Biochemist: The site on this BrnT family toxin from Rhizobiaceae has an aspartate held between two arginines of our antibody Fv.

The target sequence is: MRIVFDEIKRRSNIQKHGYDFDLIEHSFFVAARIFEAKQGRKVAIGPIGPNLISVIFVPLGREGLSVLSMRRASKKERRAYGIV

The starting Fv is: VH: EVKLVESGGGLVQPGGSRKLSCAASGFDFNFYVMAWVRQAPGKGPEWVAFIYRAVTIKYYADTVTGRFTISRENAKNTLYLEMSSLRSEDTAMYYCARRNVDKIKSRRLDYWGQGTSVTVSS VL: DVVMTQTPLSLPVSLGDQASISCRSSQSLPYYSSSNYIHWYLQKPGQSPKLLIYKASNRASGVPDRFSGSGSGTDFTLKISRVEAEDLGVYFCSQEYEGSLTFGGGTKLEIK

Backbone model:
């Protein structure tokens, strides 16, 4: 599985949210709770260190994904992760 | 030109403390993960720590966890390593390094400083 | 824990020789292309390490085409087609796995 991202979006995400897409490991997606979103996007919610993190991504076939956004999970997202 | 200049090394007694600094220039420091890597005489390099732009996101090698603290001042383009409870096995050349970023996620240290020597000896 | 094993530990050569250096990881990465995470560094005498080859086979900026890298899975190779005096030093491979960066113990390329 390949994790790809756009450099302009990576820098924007650092400035807006403080999170670097480079932080994301393959194991994050294995352990995450994954939800459908609009326009073919998906949301992965899972821990990175002490924080619960929300990652918006687009699948690229069976072999990869493109990261679009990364931030702390919202209250709603934390409930969705913890209810299970 | 990317430059990384370490300072603060020297001779320290076991159990002592030392703070290393790395002055960075020639790139936008704020958008790079920074690293400390050490190398004992005659040995391969050993990764010590990473720090992300968000200064609360840090990773340490098991050999230094609880004794070393990595930090950065983004406004000053400066990376730090605070070392405490120093042991003889911490004797090494300490390098500041920049982690490259690639759209296919990979993790390589594309620039290294010249290093600063720390010797822990009684 | 990942261990990177380099062979040989020392490689004596004459200038103009071909040299071949091996790096073996103790475990396969869970990614489809482990080569994306294997890098090579050269440390010349008295200097810090410098990136030489990244993603197993890509030369860093300014690295001559006599250097080439290959491999997959757990086995990777660095080759020098014609050794020059400036190529002497210690070569290290590296791999990152689960947030930890690991280096090999090194291969010293030296004159016979």

How do they meet?

Structural biologist: Structures and outcomes here all come from comparing computed predictions, not from measurements. Numbering is sequential along each chain; antibody residues carry VH or VL, and all others are the target's.

That aspartate, Asp22, forms salt bridges with VH Arg99 and VH Arg107, while Glu25 pairs with VH Lys105 and VH Arg107. The CDR-H3 backbone hydrogen-bonds to Ile3 and Phe5, and VH Phe31 rests against helical Arg11, Ile14 and Gln15.

Biochemist: Briefly, what do VH I57V and R99M with VL Y31H and Y32A do to binding?

Structural biologist: They are predicted to impair it, and no reliable pose emerges. Methionine cannot keep VH Arg99's salt bridge to Asp22, a plausible cost, but side chains touching Leu23 and His26 change too.

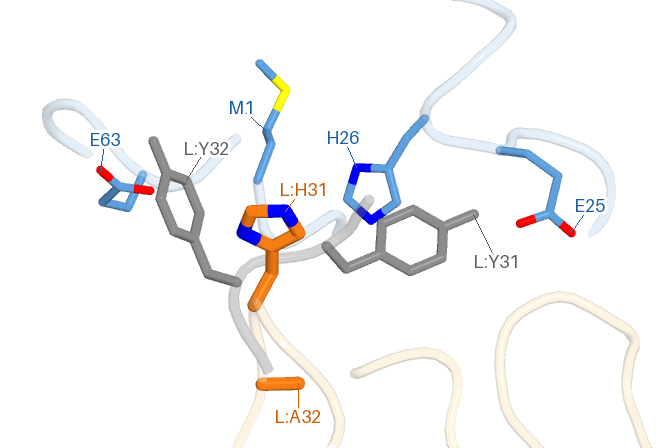
VL Y31H and Y32A near target Met1 and His26, with old side chains gray, new ones orange and target residues blue. These views use one predicted model apiece and draw its polar contacts as dashes; the text counts only contacts that most of the models share.

Biochemist: Say we introduce VH R53W, I57V, R99H and K105Y. Gain, loss or no real change?

Structural biologist: A large predicted loss, with no dependable placement. Removing positive partners of both Asp22 and Glu25 may explain it, though no swap is isolated.

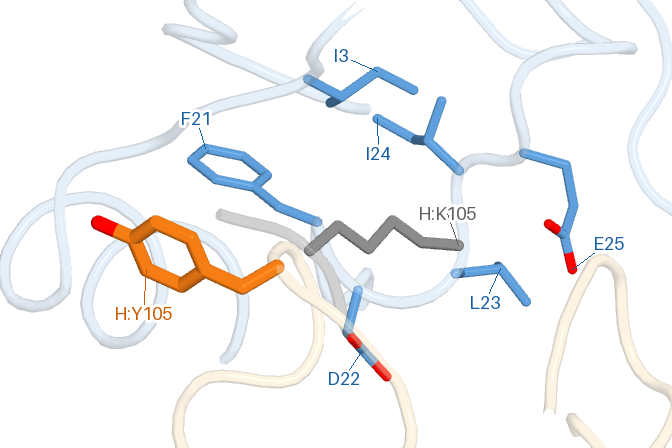
VH K105Y, overlaid on the earlier pose, near target Ile3, Asp22 and Glu25.

Biochemist: Is the variant with VH K103S and VL Y97F a stronger binder?

Structural biologist: Yes, it is predicted stronger and becomes the current lead. VH Ser103 keeps the backbone hydrogen bond to Phe5, and neither ring at VL 97 steadily touches the target. The benefit may be indirect: VH Val101 gains contact with Asp22, and VL Tyr32 with Met1 and Arg2.

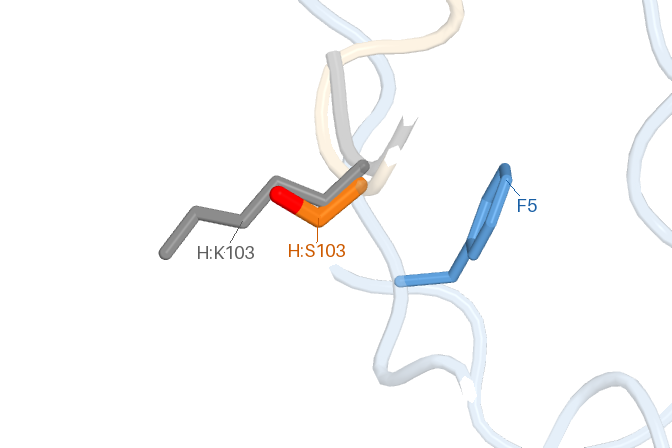
VH K103S beside target Phe5.

Biochemist: True or false: VH V33E and K105V with VL Y32D and G99H would favor binding over the current lead.

Structural biologist: False; modelled binding is far worse, and the pose is uncertain. The swaps put a carboxylate near Asp20 and Asp22 and remove the lysine paired with Glu25, so charge mismatch is a reasonable suspect.

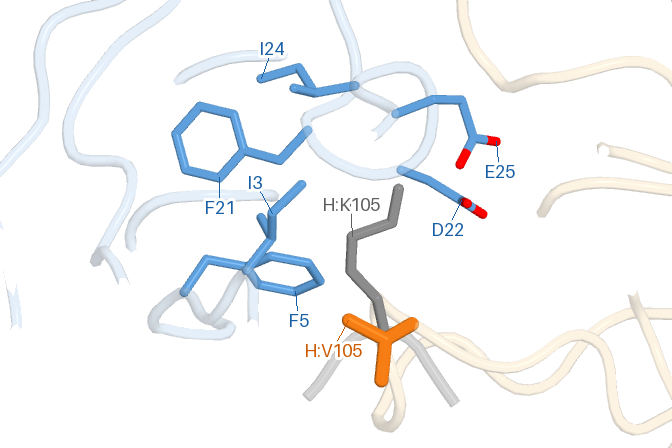
VH K105V, overlaid on the earlier pose, near target Ile3, Phe5 and Glu25.

Biochemist: VH F31P with I104L, and binding?

Structural biologist: Greatly impaired in the prediction, with no trustworthy pose. Proline removes the ring lying along the target helix and may distort the backbone that bonds to Arg10. VH Ile104 touches Val4, so its replacement could also matter.

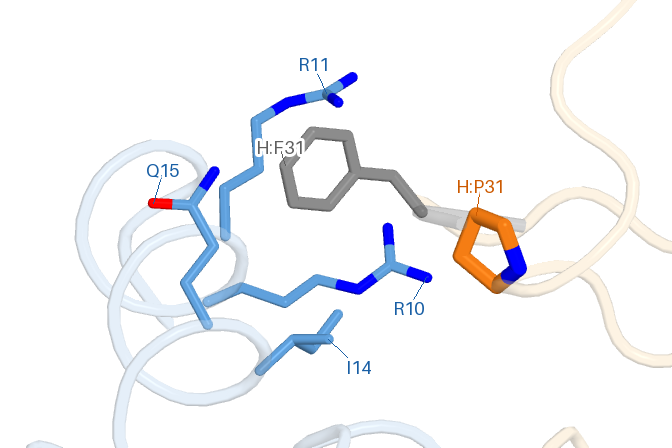
VH F31P beside target Arg10, Arg11, Ile14 and Gln15.

Biochemist: Suppose we make VH Y52K and Y59M. Gain, loss or neither?

Structural biologist: A large computed loss, leaving the arrangement unresolved. VH Tyr52 lies against Asp22 and Leu23, and VH Tyr59 grazes Leu23. Positive charge near the acids apparently cannot make up for losing both rings.

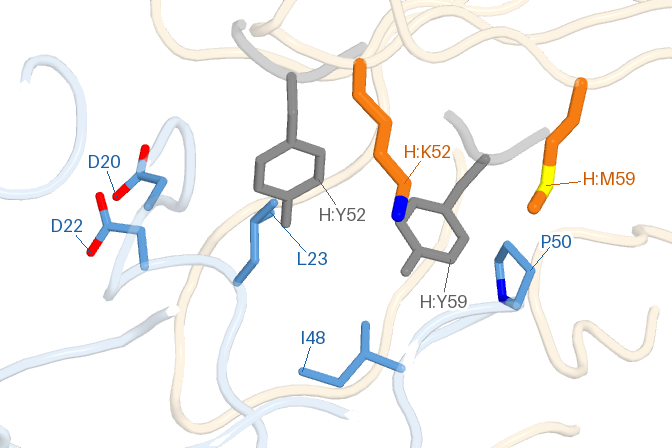
VH Y52K and Y59M near target Asp20, Asp22 and Leu23.

Biochemist: Do VH S103P and R107P with VL Y31H and E98M make a stronger binder?

Structural biologist: No, it is predicted far weaker and cannot be placed reliably. Proline at VH 103 lacks an amide hydrogen, which could upset backbone pairing with Phe5, and VH Arg107's two salt bridges go. The VL swaps also alter side chains touching Met1, Glu25 and His26.

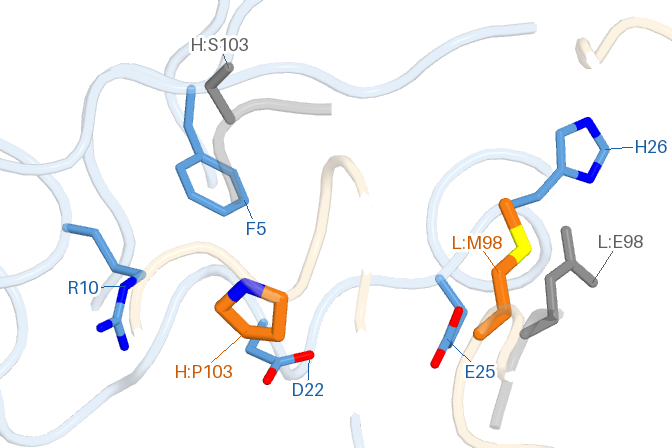
VL E98M and VH S103P, overlaid on the earlier pose, near target Phe5, Glu25 and His26.

Biochemist: True or false: VH S103P with R107Q would favor binding.

Structural biologist: False; the pair is expected to disfavor it strongly, again without a settled pose. Neutral glutamine cannot form salt bridges with Asp22 and Glu25, but I cannot separate that from the proline's effect.

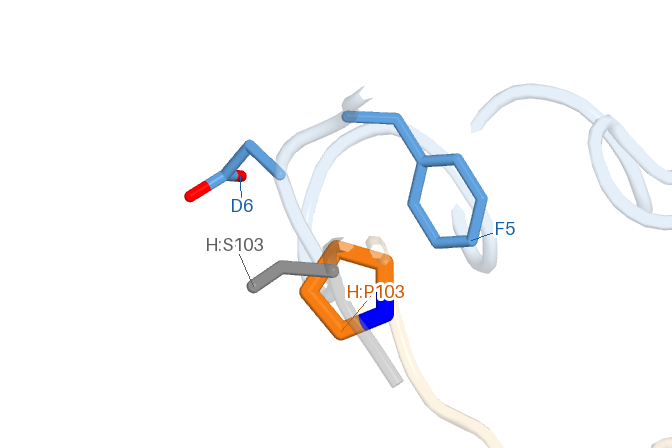
VH S103P, overlaid on the earlier pose, beside target Phe5 and Asp6.

Biochemist: Briefly, VH S103K alone?

Structural biologist: It impairs predicted binding, so serine itself is preferable to the original lysine here. The Phe5 backbone bond survives, while VL Tyr32 trades contacts with Met1 and Arg2 for His26. The local contacts do not explain the preference.

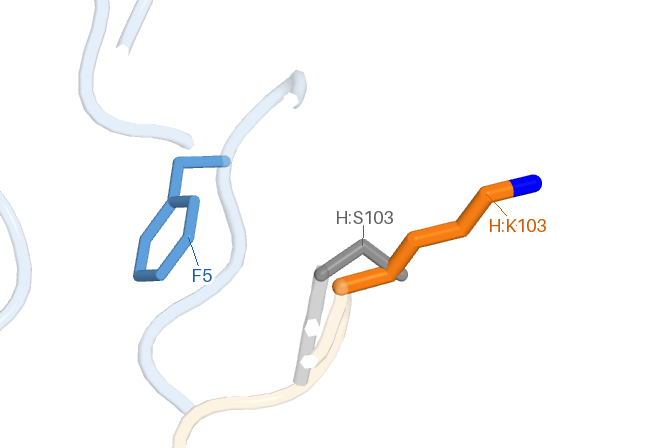
VH S103K beside target Phe5.

Biochemist: Say the trial is VL Y31D. Does binding change?

Structural biologist: No real change is predicted, so the current lead stays. The tyrosine lies against Met1 and His26, whereas aspartate only brushes Arg2, and VL Tyr32 lets go of Met1. That packing seems dispensable.

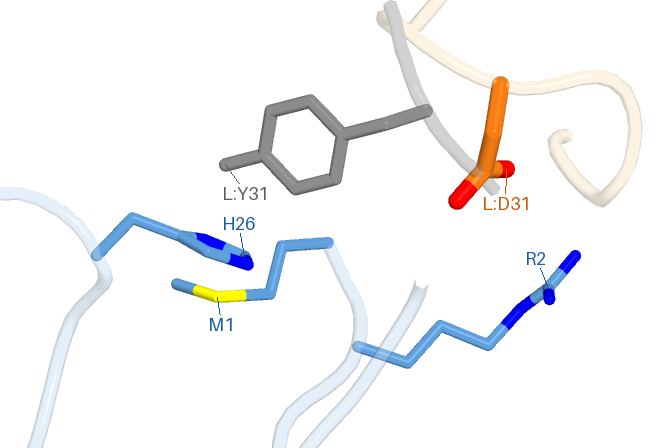
VL Y31D near target Met1, Arg2 and His26.

Biochemist: Is the VL N36E variant stronger?

Structural biologist: No, it is modelled as weaker. Neither side chain steadily contacts the target, so the cause is unclear. Elsewhere, VH Lys105 loses Phe5 and VL Tyr32 loses Arg2, despite new VL contacts with Glu25, Ser27 and Val30.

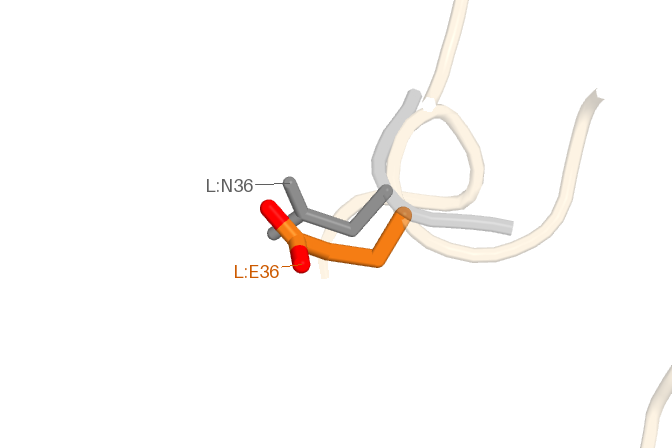
VL N36E, with the old binder overlaid on the new pose and no target residue close enough to draw.

Biochemist: True or false: VH I57V and S103I with VL Y31Q and Y32E would favor binding.

Structural biologist: False; predicted binding falls sharply. The VH positions keep their contacts with Leu23 and Phe5, but VL Gln31 scarcely reaches Met1 and His26, and VL Glu32 sits near Glu63. Repulsion there may contribute, although VH Asp28 gains a salt bridge to Arg11.

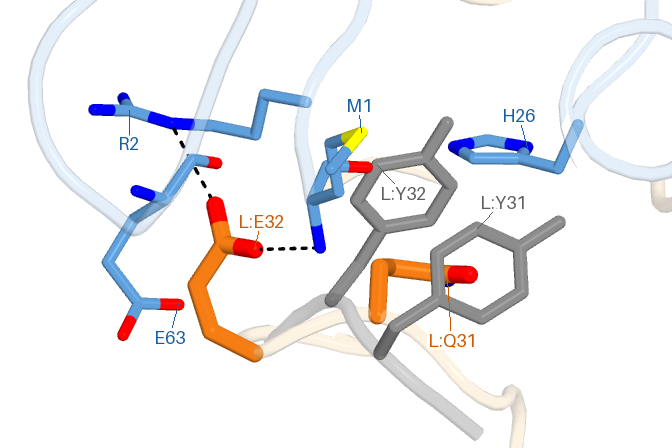
VL Y32E and Y31Q near target Met1, Arg2, His26 and Glu63, with the old binder overlaid on the new pose.

Biochemist: What do VH K105L and VL Y32W do to binding?

Structural biologist: They impair it in the prediction. Tryptophan retains contacts with Met1 and Arg2, though not the bond to Ile3. Leucine still lies against Ile3 and Phe5, but loses lysine's hydrogen bond to the Ile24 backbone and salt bridge to Glu25. That suggests the charged tip matters.

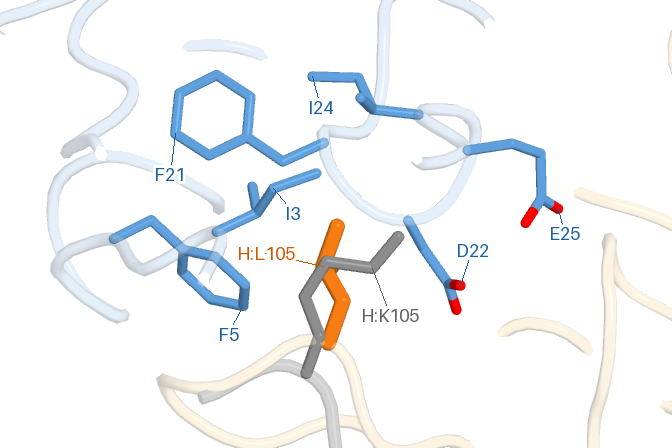
VH K105L near target Ile3, Phe5, Ile24 and Glu25.

Biochemist: Say we introduce VL G99R. Gain, loss or neither?

Structural biologist: A predicted gain, and it becomes the current lead. Glycine hardly reaches Glu25; arginine lies against it and hydrogen-bonds to the Leu23 backbone. VL Glu98 also gains a bond to Ser27, while VL Tyr32 loses Met1. A long, positive side chain plausibly suits this acidic patch.

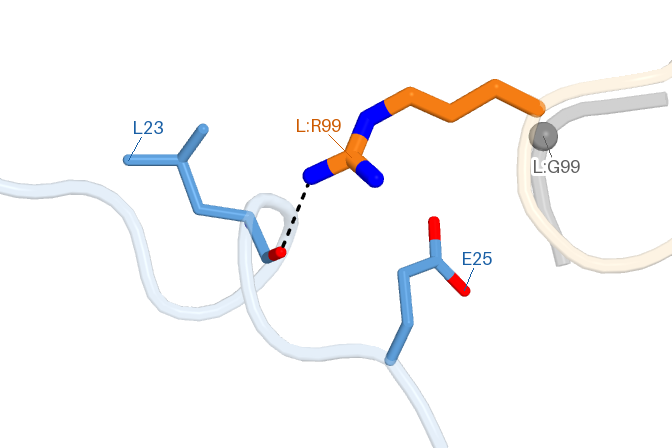
VL G99R beside target Leu23 and Glu25.

Biochemist: Is the variant with VH V33T, R53T, V101I and I104T stronger?

Structural biologist: Yes, it is computed to be stronger, and all four join the current lead. VH Thr33, similar in size to valine, turns packing against Asp22 into a hydrogen bond. VH Thr53 still touches Ile14, VH Ile101 still meets Phe5, Arg10 and Asp22, and VH Thr104 stays peripheral. VL Phe97 and VL Glu98 also gain contacts with His26. The hydroxyl is an attractive explanation, but no swap can take sole credit.

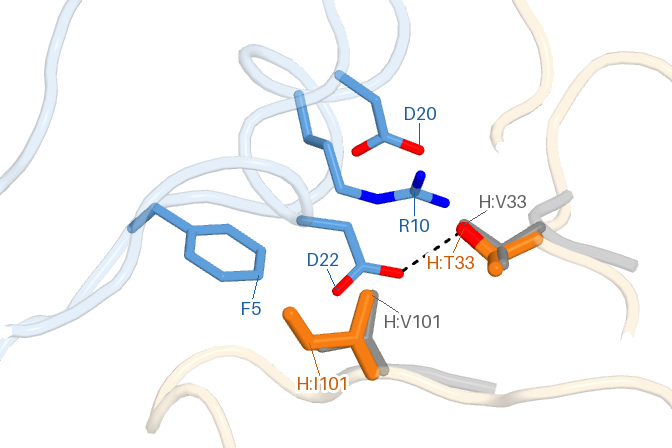
VH V101I and V33T near target Phe5, Arg10, Asp20 and Asp22.

Biochemist: True or false: VH A54N with VL I38Y would favor binding.

Structural biologist: False; expected binding is about the same, so neither is kept. Asparagine exchanges alanine's packing against Gly18 for a hydrogen bond to its backbone, perhaps an even trade. VL 38 has no lasting target contact either way.

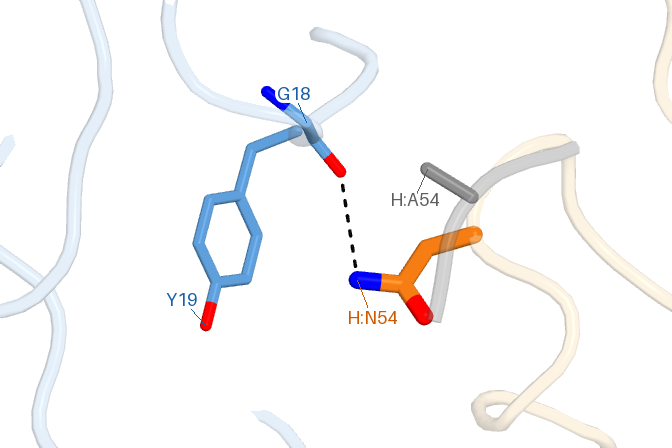
VH A54N beside target Gly18 and Tyr19.

Biochemist: Briefly, VL F97Y with E98L?

Structural biologist: They impair modelled binding. VL Phe97 rests against His26, and VL Glu98 hydrogen-bonds to His26 and Ser27; neither replacement holds a steady contact. VH Lys105 and VL Arg99 also lose their salt bridges to Glu25. Those losses seem to outweigh removing a negative charge near Glu25.

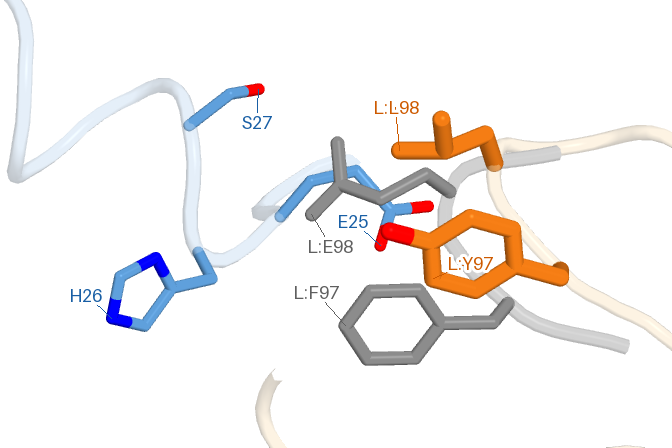
VL E98L and F97Y near target Glu25, His26 and Ser27.

Biochemist: Which design is best overall?

Structural biologist: The one carrying VH V33T, R53T, V101I, K103S and I104T with VL Y97F and G99R. It is predicted to bind far better than the start, with a confidently modelled interface.

Its sequence is: VH: EVKLVESGGGLVQPGGSRKLSCAASGFDFNFYTMAWVRQAPGKGPEWVAFIYTAVTIKYYADTVTGRFTISRENAKNTLYLEMSSLRSEDTAMYYCARRNIDSTKSRRLDYWGQGTSVTVSS VL: DVVMTQTPLSLPVSLGDQASISCRSSQSLPYYSSSNYIHWYLQKPGQSPKLLIYKASNRASGVPDRFSGSGSGTDFTLKISRVEAEDLGVYFCSQEFERSLTFGGGTKLEIK

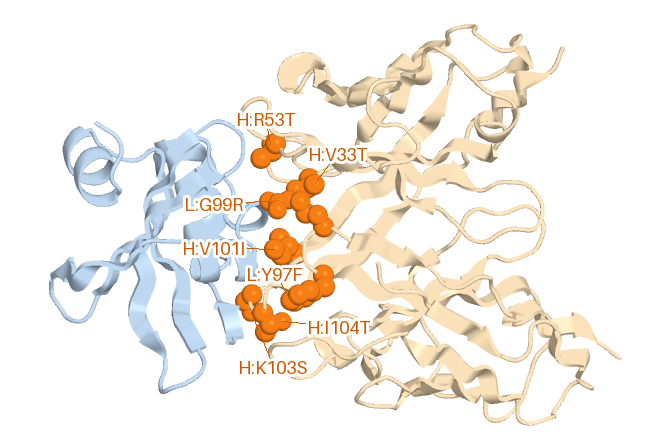
The final complex, with the target pale blue, the binder pale orange and side chains differing from the start as orange spheres.

Biochemist: So what does this target want?

Structural biologist: The predictions favor positive and hydrogen-bonding side chains around Asp22 and Glu25: arginine at VH 99, VH 107 and VL 99, lysine at VH 105 and threonine at VH 33. Around these, they favor nonpolar packing, with VH Phe31 on the helix, VH Tyr52 on Leu23, VH Ile101 on Phe5 and VL Phe97 on His26. Serine suits VH 103, whose backbone pairs with Phe5, and VL Glu98 supplies bonds to His26 and Ser27.

They disfavor prolines in these contact loops, removing the positive partners of the acids, and new carboxylates at VH 33, VL 32 or VL 36. Of these preferences, only those at VH 103, VL 36 and VL 99 rest on single swaps; the rest are inferred from combined swaps and modelled contacts.